# Nanobody design against CIC11C00000002509

The target was CIC11C00000002509 from [Candida] intermedia, possibly a single domain of it.

Target sequence: MDAASVRVNSTTLREFAGRIVRVVGKVESFDGASELARLNAGGPVDVLVPPGSHLEEGKIYEIIGKASVSDFKINAYSMLEVSDNTNLDVANKLATYVQKVPELFYST

Starting nanobody, numbered sequentially: QVQLQESGGGLVQAGGSLRLSCVASGRILSSDLMVWFRQAPGKERKFVAAINDKGTLYAESVKGRFTISRDNAKNTVHLQMNSLKPEDTAVYYCHSFTDDGSEHYWGKGTQVTVSS

Predicted starting complex, target first:
Amino acid sequence: MDAASVRVNSTTLREFAGRIVRVVGKVESFDGASELARLNAGGPVDVLVPPGSHLEEGKIYEIIGKASVSDFKINAYSMLEVSDNTNLDVANKLATYVQKVPELFYST
Amino acid sequence: QVQLQESGGGLVQAGGSLRLSCVASGRILSSDLMVWFRQAPGKERKFVAAINDKGTLYAESVKGRFTISRDNAKNTVHLQMNSLKPEDTAVYYCHSFTDDGSEHYWGKGTQVTVSS
Repeated sequence: MDAASVRVNSTTLREFAGRIVRVVGKVESFDGASELARLNAGGPVDVLVPPGSHLEEGKIYEIIGKASVSDFKINAYSMLEVSDNTNLDVANKLATYVQKVPELFYST
Repeated sequence: QVQLQESGGGLVQAGGSLRLSCVASGRILSSDLMVWFRQAPGKERKFVAAINDKGTLYAESVKGRFTISRDNAKNTVHLQMNSLKPEDTAVYYCHSFTDDGSEHYWGKGTQVTVSS
């Protein structure tokens, strides 16, 4: 397993199926019966939360979890509500631009 | 071409503070994404904080202790680091992406060492 979570958003998630990923997004909907949340992180991202967990619609969360190889849902290990002042534009650009420059992770 | 130069690193005791600066020797637009990364010995580079004209983002491990800020007139980005822990020991790198992501630049890094 790779050592750290990879920052992703909707547009980069597929490249990291099977990996531990980290996404910052706003909850658009949450279904407690299926334990499925739809987040907006530069587009839709589906998150399966642990049983008994709840994500509040309209709040921004940092999600860490394993990206499914079959349907690309994130099986969340960690769900942290972050400040409403967190800027999704910065988060999406970080996820997109940094992953396109792999030498950022391998210099030195 | 843009060159980035970090400064302000050093040795500090746990609980202390440092302020890092990153000065660009070229055009950096307010819409460009400026990012601090850090790399501990033997580890991968990790995100610390980012800023553009729309706002900021912090790694959870530094939230509430570190503050990223930008002085466009001086073409400088700062990282104020408070309540430092030995785990913050790393080389800190400044990085920039143009707004459309087409170009990017690294600094050479500045060492921060936090003793217990």

All structures and binding effects were computed, and none was measured.

## Round 1: Lys54Gly/Thr98Ser

Lys54 in CDR2 made a backbone hydrogen bond to target Asn87 and rested against Asp89, while Thr98 in CDR3 grazed target Tyr97. The pair was predicted to impair binding severely. No reliable pose emerged, leaving neither swap individually to blame.

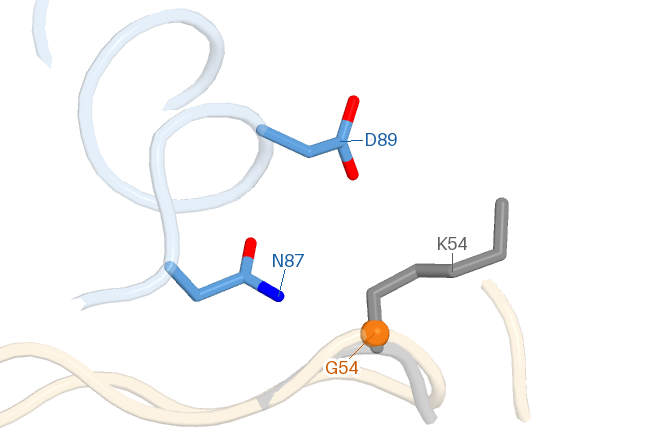
Lys54Gly near target Asn87 and Asp89, with the old side chain gray, the new one orange and target residues blue. Only one of the repeated predictions is pictured each time, with dashes for its possible hydrogen bonds; the text follows the consensus of the predictions, so the two can differ.

## Round 2: Ile51Met/Ala59Tyr

Neither CDR2 residue had a steady target contact. The predicted effect on binding was favorable, and this became the running best. Met51 brushed target Val90 and Tyr59 brushed Arg7 and Arg22, although binder Phe37 left target Leu104. The larger side chains may have filled out the interface edge, but such light contacts explained little.

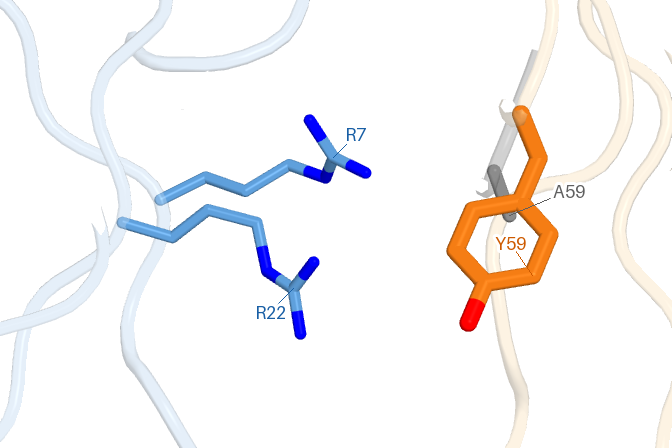
Ala59Tyr near target Arg7 and Arg22.

## Round 3: Tyr59Phe/Asp100Leu

Tyr59 lightly touched the two target arginines, and Asp100 in CDR3 grazed target Tyr97. Modelled binding worsened sharply. Phe59 kept its light contacts, Leu100 had no steady ones, and binder Gly101 lost its backbone hydrogen bond to target Lys100. Losing the hydroxyl or disturbing CDR3 could have been responsible.

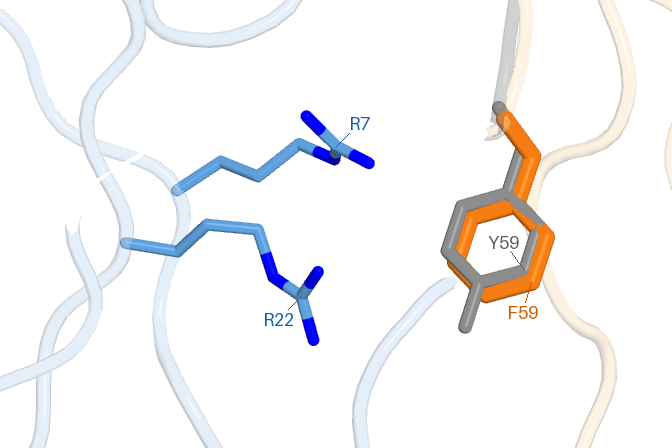
Tyr59Phe near target Arg7 and Arg22.

## Round 4: Asn52Gln/Thr98Met

Asn52 in CDR2 hydrogen-bonded to target Asp89, and Thr98 barely reached target Tyr97. The swaps produced much weaker predicted binding. Gln52 bonded to target Lys93 instead, while Met98 remained peripheral. The longer amide may have been a poor fit for Asp89, though its effect was not isolated.

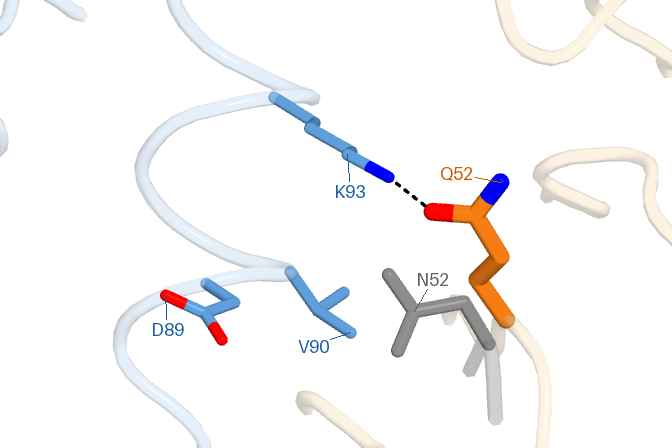
Asn52Gln near target Asp89, Val90 and Lys93.

## Round 5: Phe97Met/His104Ser

In CDR3, Phe97 lay against target Tyr97 and Val101, and His104 against target Lys100 and Val101. With both replaced, the nanobody was expected to be a far looser partner. The model found no dependable pose, plausibly because two rings covering this part of the target were removed together.

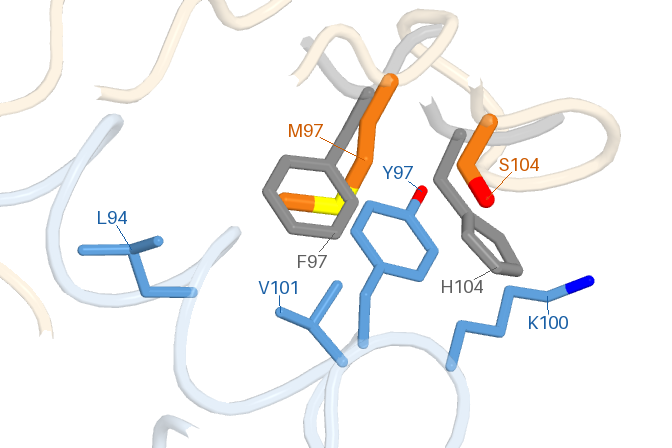
Phe97Met/His104Ser near target Leu94, Tyr97, Lys100 and Val101.

## Round 6: Asp100Tyr

Asp100 had only a glancing contact with target Tyr97. The variant was predicted to bind about as well as the running best and was not kept. Tyr100 made backbone hydrogen bonds to target Tyr97 and Lys100, while binder Asp99 and Gly101 lost theirs to the same residues. The exchange apparently balanced out.

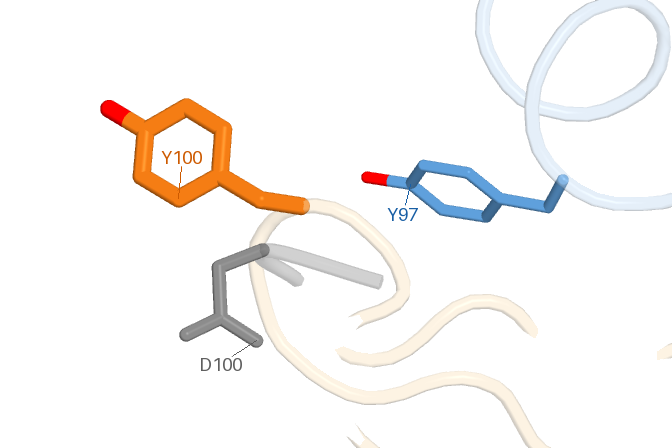
Asp100Tyr near target Tyr97.

## Round 7: Leu33Thr/Asp100Glu

Leu33 in CDR1 nestled against Val90, Lys93 and Tyr97 on a target helix, and Asp100 skimmed Tyr97. The combination greatly impaired predicted binding and gave no trustworthy pose. Since position 100 had tolerated tyrosine, the smaller, more polar Thr33 was the likelier cause.

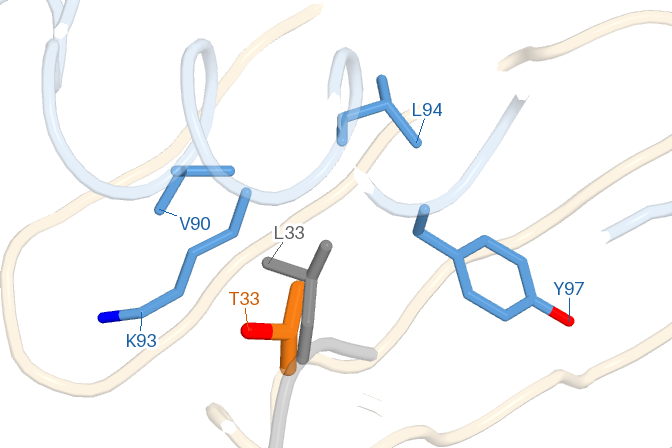
Leu33Thr near target Val90, Lys93, Leu94 and Tyr97.

## Round 8: Leu33Phe/Gly55Ala

Leu33 held those same helix contacts, and Gly55 in CDR2 just reached target Asn87 and Val90. The computed effect was strongly detrimental, and the complex could not be placed confidently. The ring may have fitted the helix less well than leucine, or the CDR2 turn may have needed glycine.

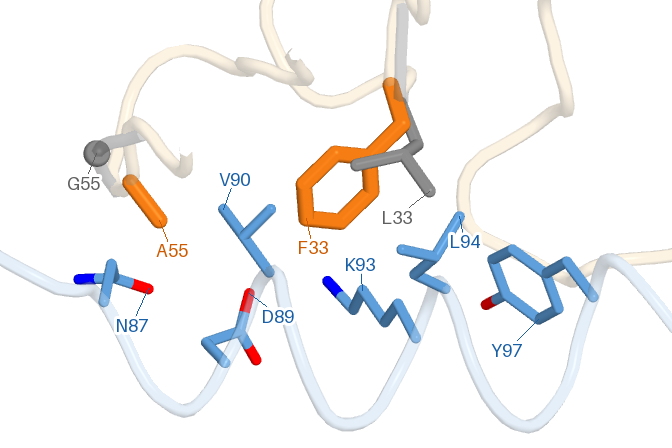
Leu33Phe/Gly55Ala laid onto the earlier design's pose, near target Asn87, Val90, Lys93 and Tyr97.

## Round 9: Leu33Thr/Gly55Tyr

Again Leu33 lay on the target helix, with Gly55 beside target Asn87 and Val90. Predicted binding worsened greatly, without a credible pose. Every Leu33 replacement had now fared badly, suggesting a need for leucine's shape, but each had come with a second swap.

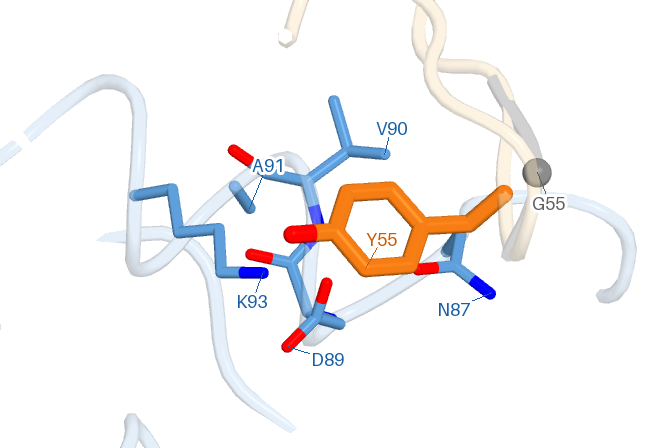
Gly55Tyr laid onto the earlier design's pose, near target Asn87, Asp89 and Val90.

## Round 10: Thr56Gln/Leu57Ala

In CDR2, Thr56 shared a backbone-to-backbone hydrogen bond with target Asn87, and Leu57 covered target Val90 and Ala91. The result was weaker modelled binding. Gln56 preserved the bond, which needed no particular side chain, but Ala57 reached only Val90. Reduced hydrophobic coverage was the probable cost.

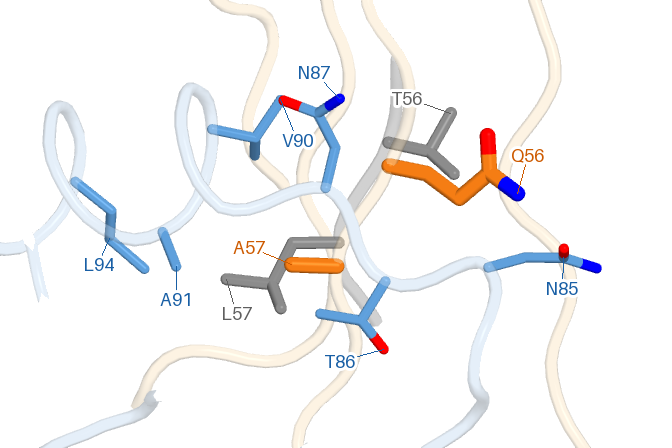
Thr56Gln/Leu57Ala near target Asn87, Val90, Ala91 and Leu94.

## Round 11: Gly101Glu

Gly101 in CDR3 made a backbone hydrogen bond to target Lys100. The swap was predicted to make the nanobody a tighter partner and joined the running best. Glu101 only brushed target Thr96 and Lys100. Binder His95 gained a hydrogen bond to target Tyr97 and Phe37 settled against that ring, while Asp99 lost its bond to it. A negative charge near the lysine may have helped, as may the rearrangement.

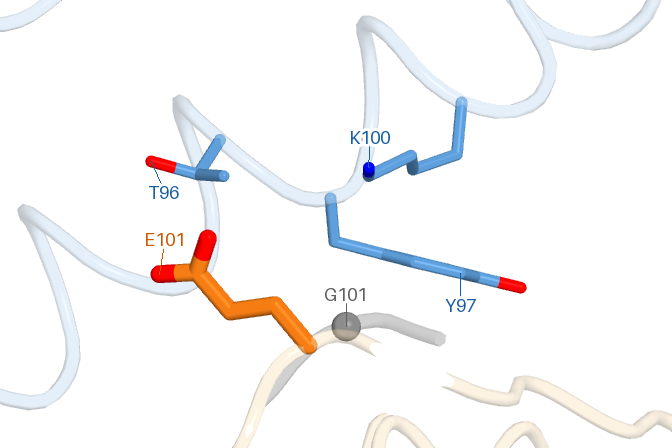
Gly101Glu near target Thr96, Tyr97 and Lys100.

## Round 12: Thr98Ser

Thr98 had no steady target contact in the running best. The variant was predicted to bind far worse. Ser98 grazed target Tyr97, but binder His95 lost its bond to that residue and Phe37 left both it and Leu94. Threonine's branched side chain probably helped hold CDR3 in shape, which would also fit rounds 1 and 4.

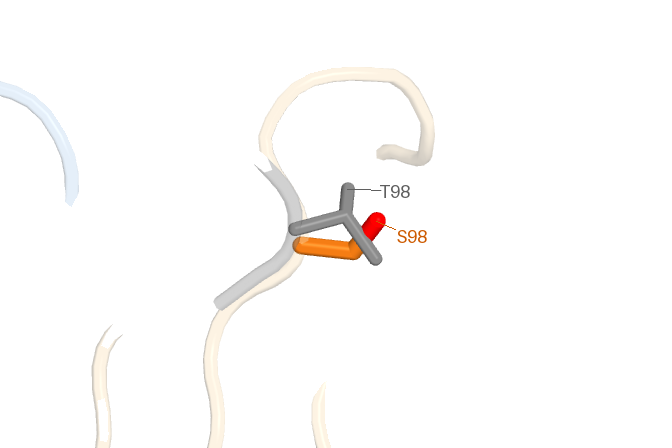
Thr98Ser, with no target residue close enough to draw.

## Round 13: Ser31Asp/Leu57Phe

Ser31 in CDR1 barely met target Lys93, and Leu57 sat on target Val90 and Ala91. The pair improved predicted binding and became the running best. Asp31 made no steady contact, whereas Phe57 kept leucine's partners and added target Val24, Thr86 and Leu94. Binder Glu101 also drew against target Lys100. The ring's wider hydrophobic coverage was the likeliest explanation, although it was not tested alone.

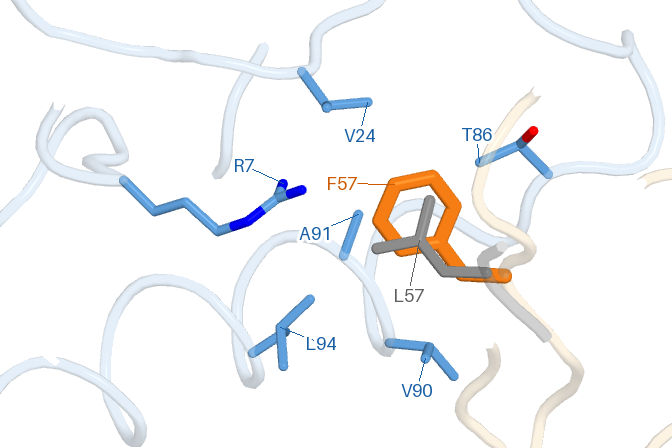
Leu57Phe near target Val24, Thr86, Val90, Ala91 and Leu94.

## Round 14: Glu101Leu

Glu101 now lay against target Tyr97 and Lys100, forming a salt bridge with the lysine. The predicted effect of the swap was highly detrimental. Leu101 contacted target Thr96 and Lys100 but could not pair with the charge, and binder Leu33, Phe37 and Arg45 each lost a contact. Glutamate's advantage over both glycine and leucine suggested that charge mattered more than bulk.

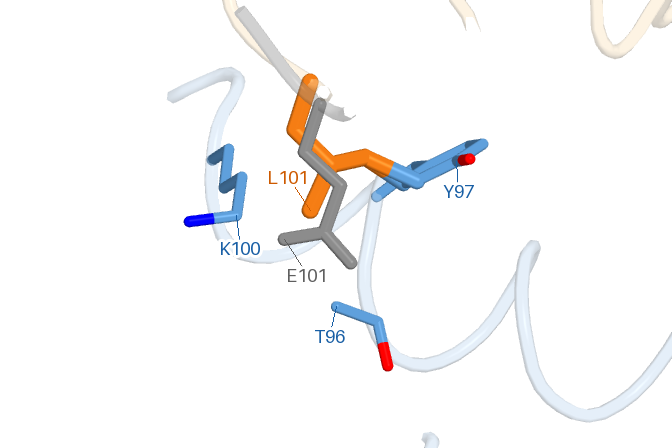
Glu101Leu near target Thr96, Tyr97 and Lys100.

## Round 15: Ala50Gly/Phe57Ser

Ala50 in CDR2 lightly touched target Val90, and Phe57 spanned the patch from target Val24 to Leu94. Computed binding worsened drastically, leaving no convincing pose. A small polar serine presumably left the patch uncovered, consistent with alanine in round 10, though Gly50 may also have loosened the binder.

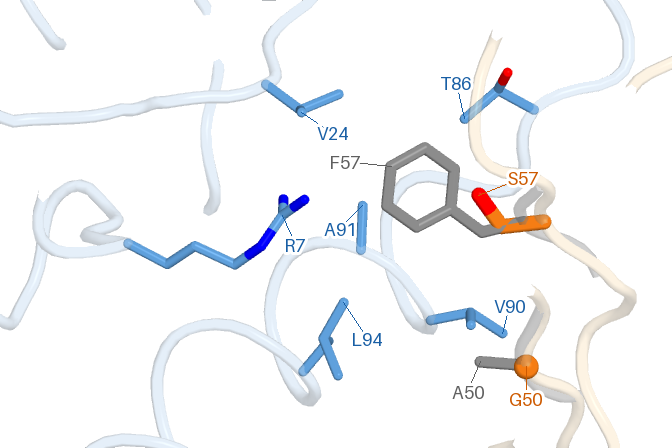
Ala50Gly/Phe57Ser laid onto the earlier design's pose, near target Val24, Thr86, Val90, Ala91 and Leu94.

## Round 16: Asn52Phe/Lys54Ser

Asn52 hydrogen-bonded to target Asp89. Lys54 leaned on the same aspartate and bonded through its backbone to Asn87, but sat near the like charge of target Lys93. The swaps produced much weaker predicted binding. Phe52 rested on Lys93, Ser54 had no steady contact, and binder Thr56 lost its bond to Asn87. Losing this polar network probably outweighed any relief of repulsion.

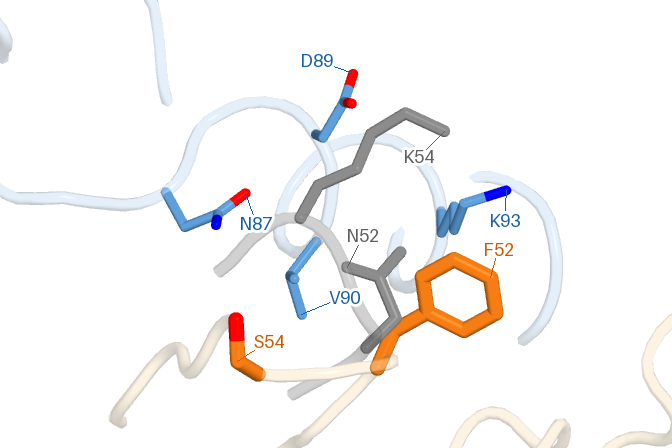
Asn52Phe/Lys54Ser near target Asn87, Asp89, Val90 and Lys93.

## Final design: Ser31Asp/Ile51Met/Leu57Phe/Ala59Tyr/Gly101Glu

The best design overall came from round 13 and carried the swaps from rounds 2 and 11. It was predicted to bind far better than the start, with a confidently modelled interface.

Final sequence: QVQLQESGGGLVQAGGSLRLSCVASGRILSDDLMVWFRQAPGKERKFVAAMNDKGTFYYESVKGRFTISRDNAKNTVHLQMNSLKPEDTAVYYCHSFTDDESEHYWGKGTQVTVSS

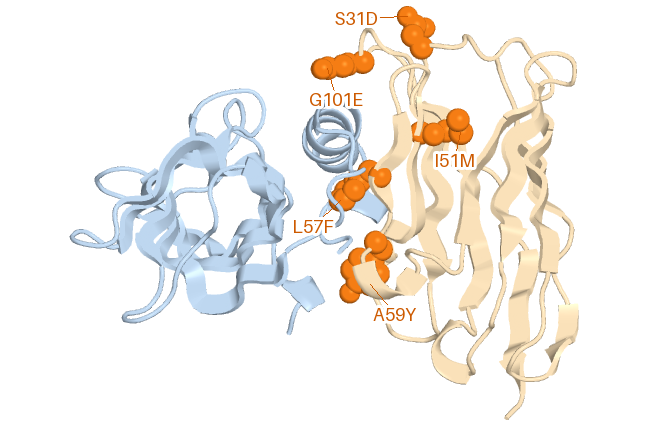
The final complex, with the target pale blue, the binder pale orange and side chains that differ from the start as orange spheres.

## What the target wants

The predictions favored hydrophobic coverage of the target helix around Val90, Leu94 and Tyr97. Binder Leu33 supplied an aliphatic side chain, Phe57 a large ring reaching to target Val24, and Phe97 a ring against target Tyr97 and Leu104, with His104 beside target Val101. Binder Val35, Phe37, Arg45, Phe47 and His95 completed the surface without being varied.

Around this core, the predictions favored matched polar groups: a short amide at binder 52 for target Asp89, backbone bonds from Lys54 and Thr56 to target Asn87, and acids at binder 99 and 101 for target Lys93 and Lys100. Met51 and Tyr59 were favored as a pair, and position 100 tolerated tyrosine.

Single swaps argued most clearly against serine at binder 98 and leucine at 101. Paired swaps, with less certainty, argued against shrinking position 57 or replacing Leu33, Asn52, Lys54, Gly55 or the rings at 97 and 104.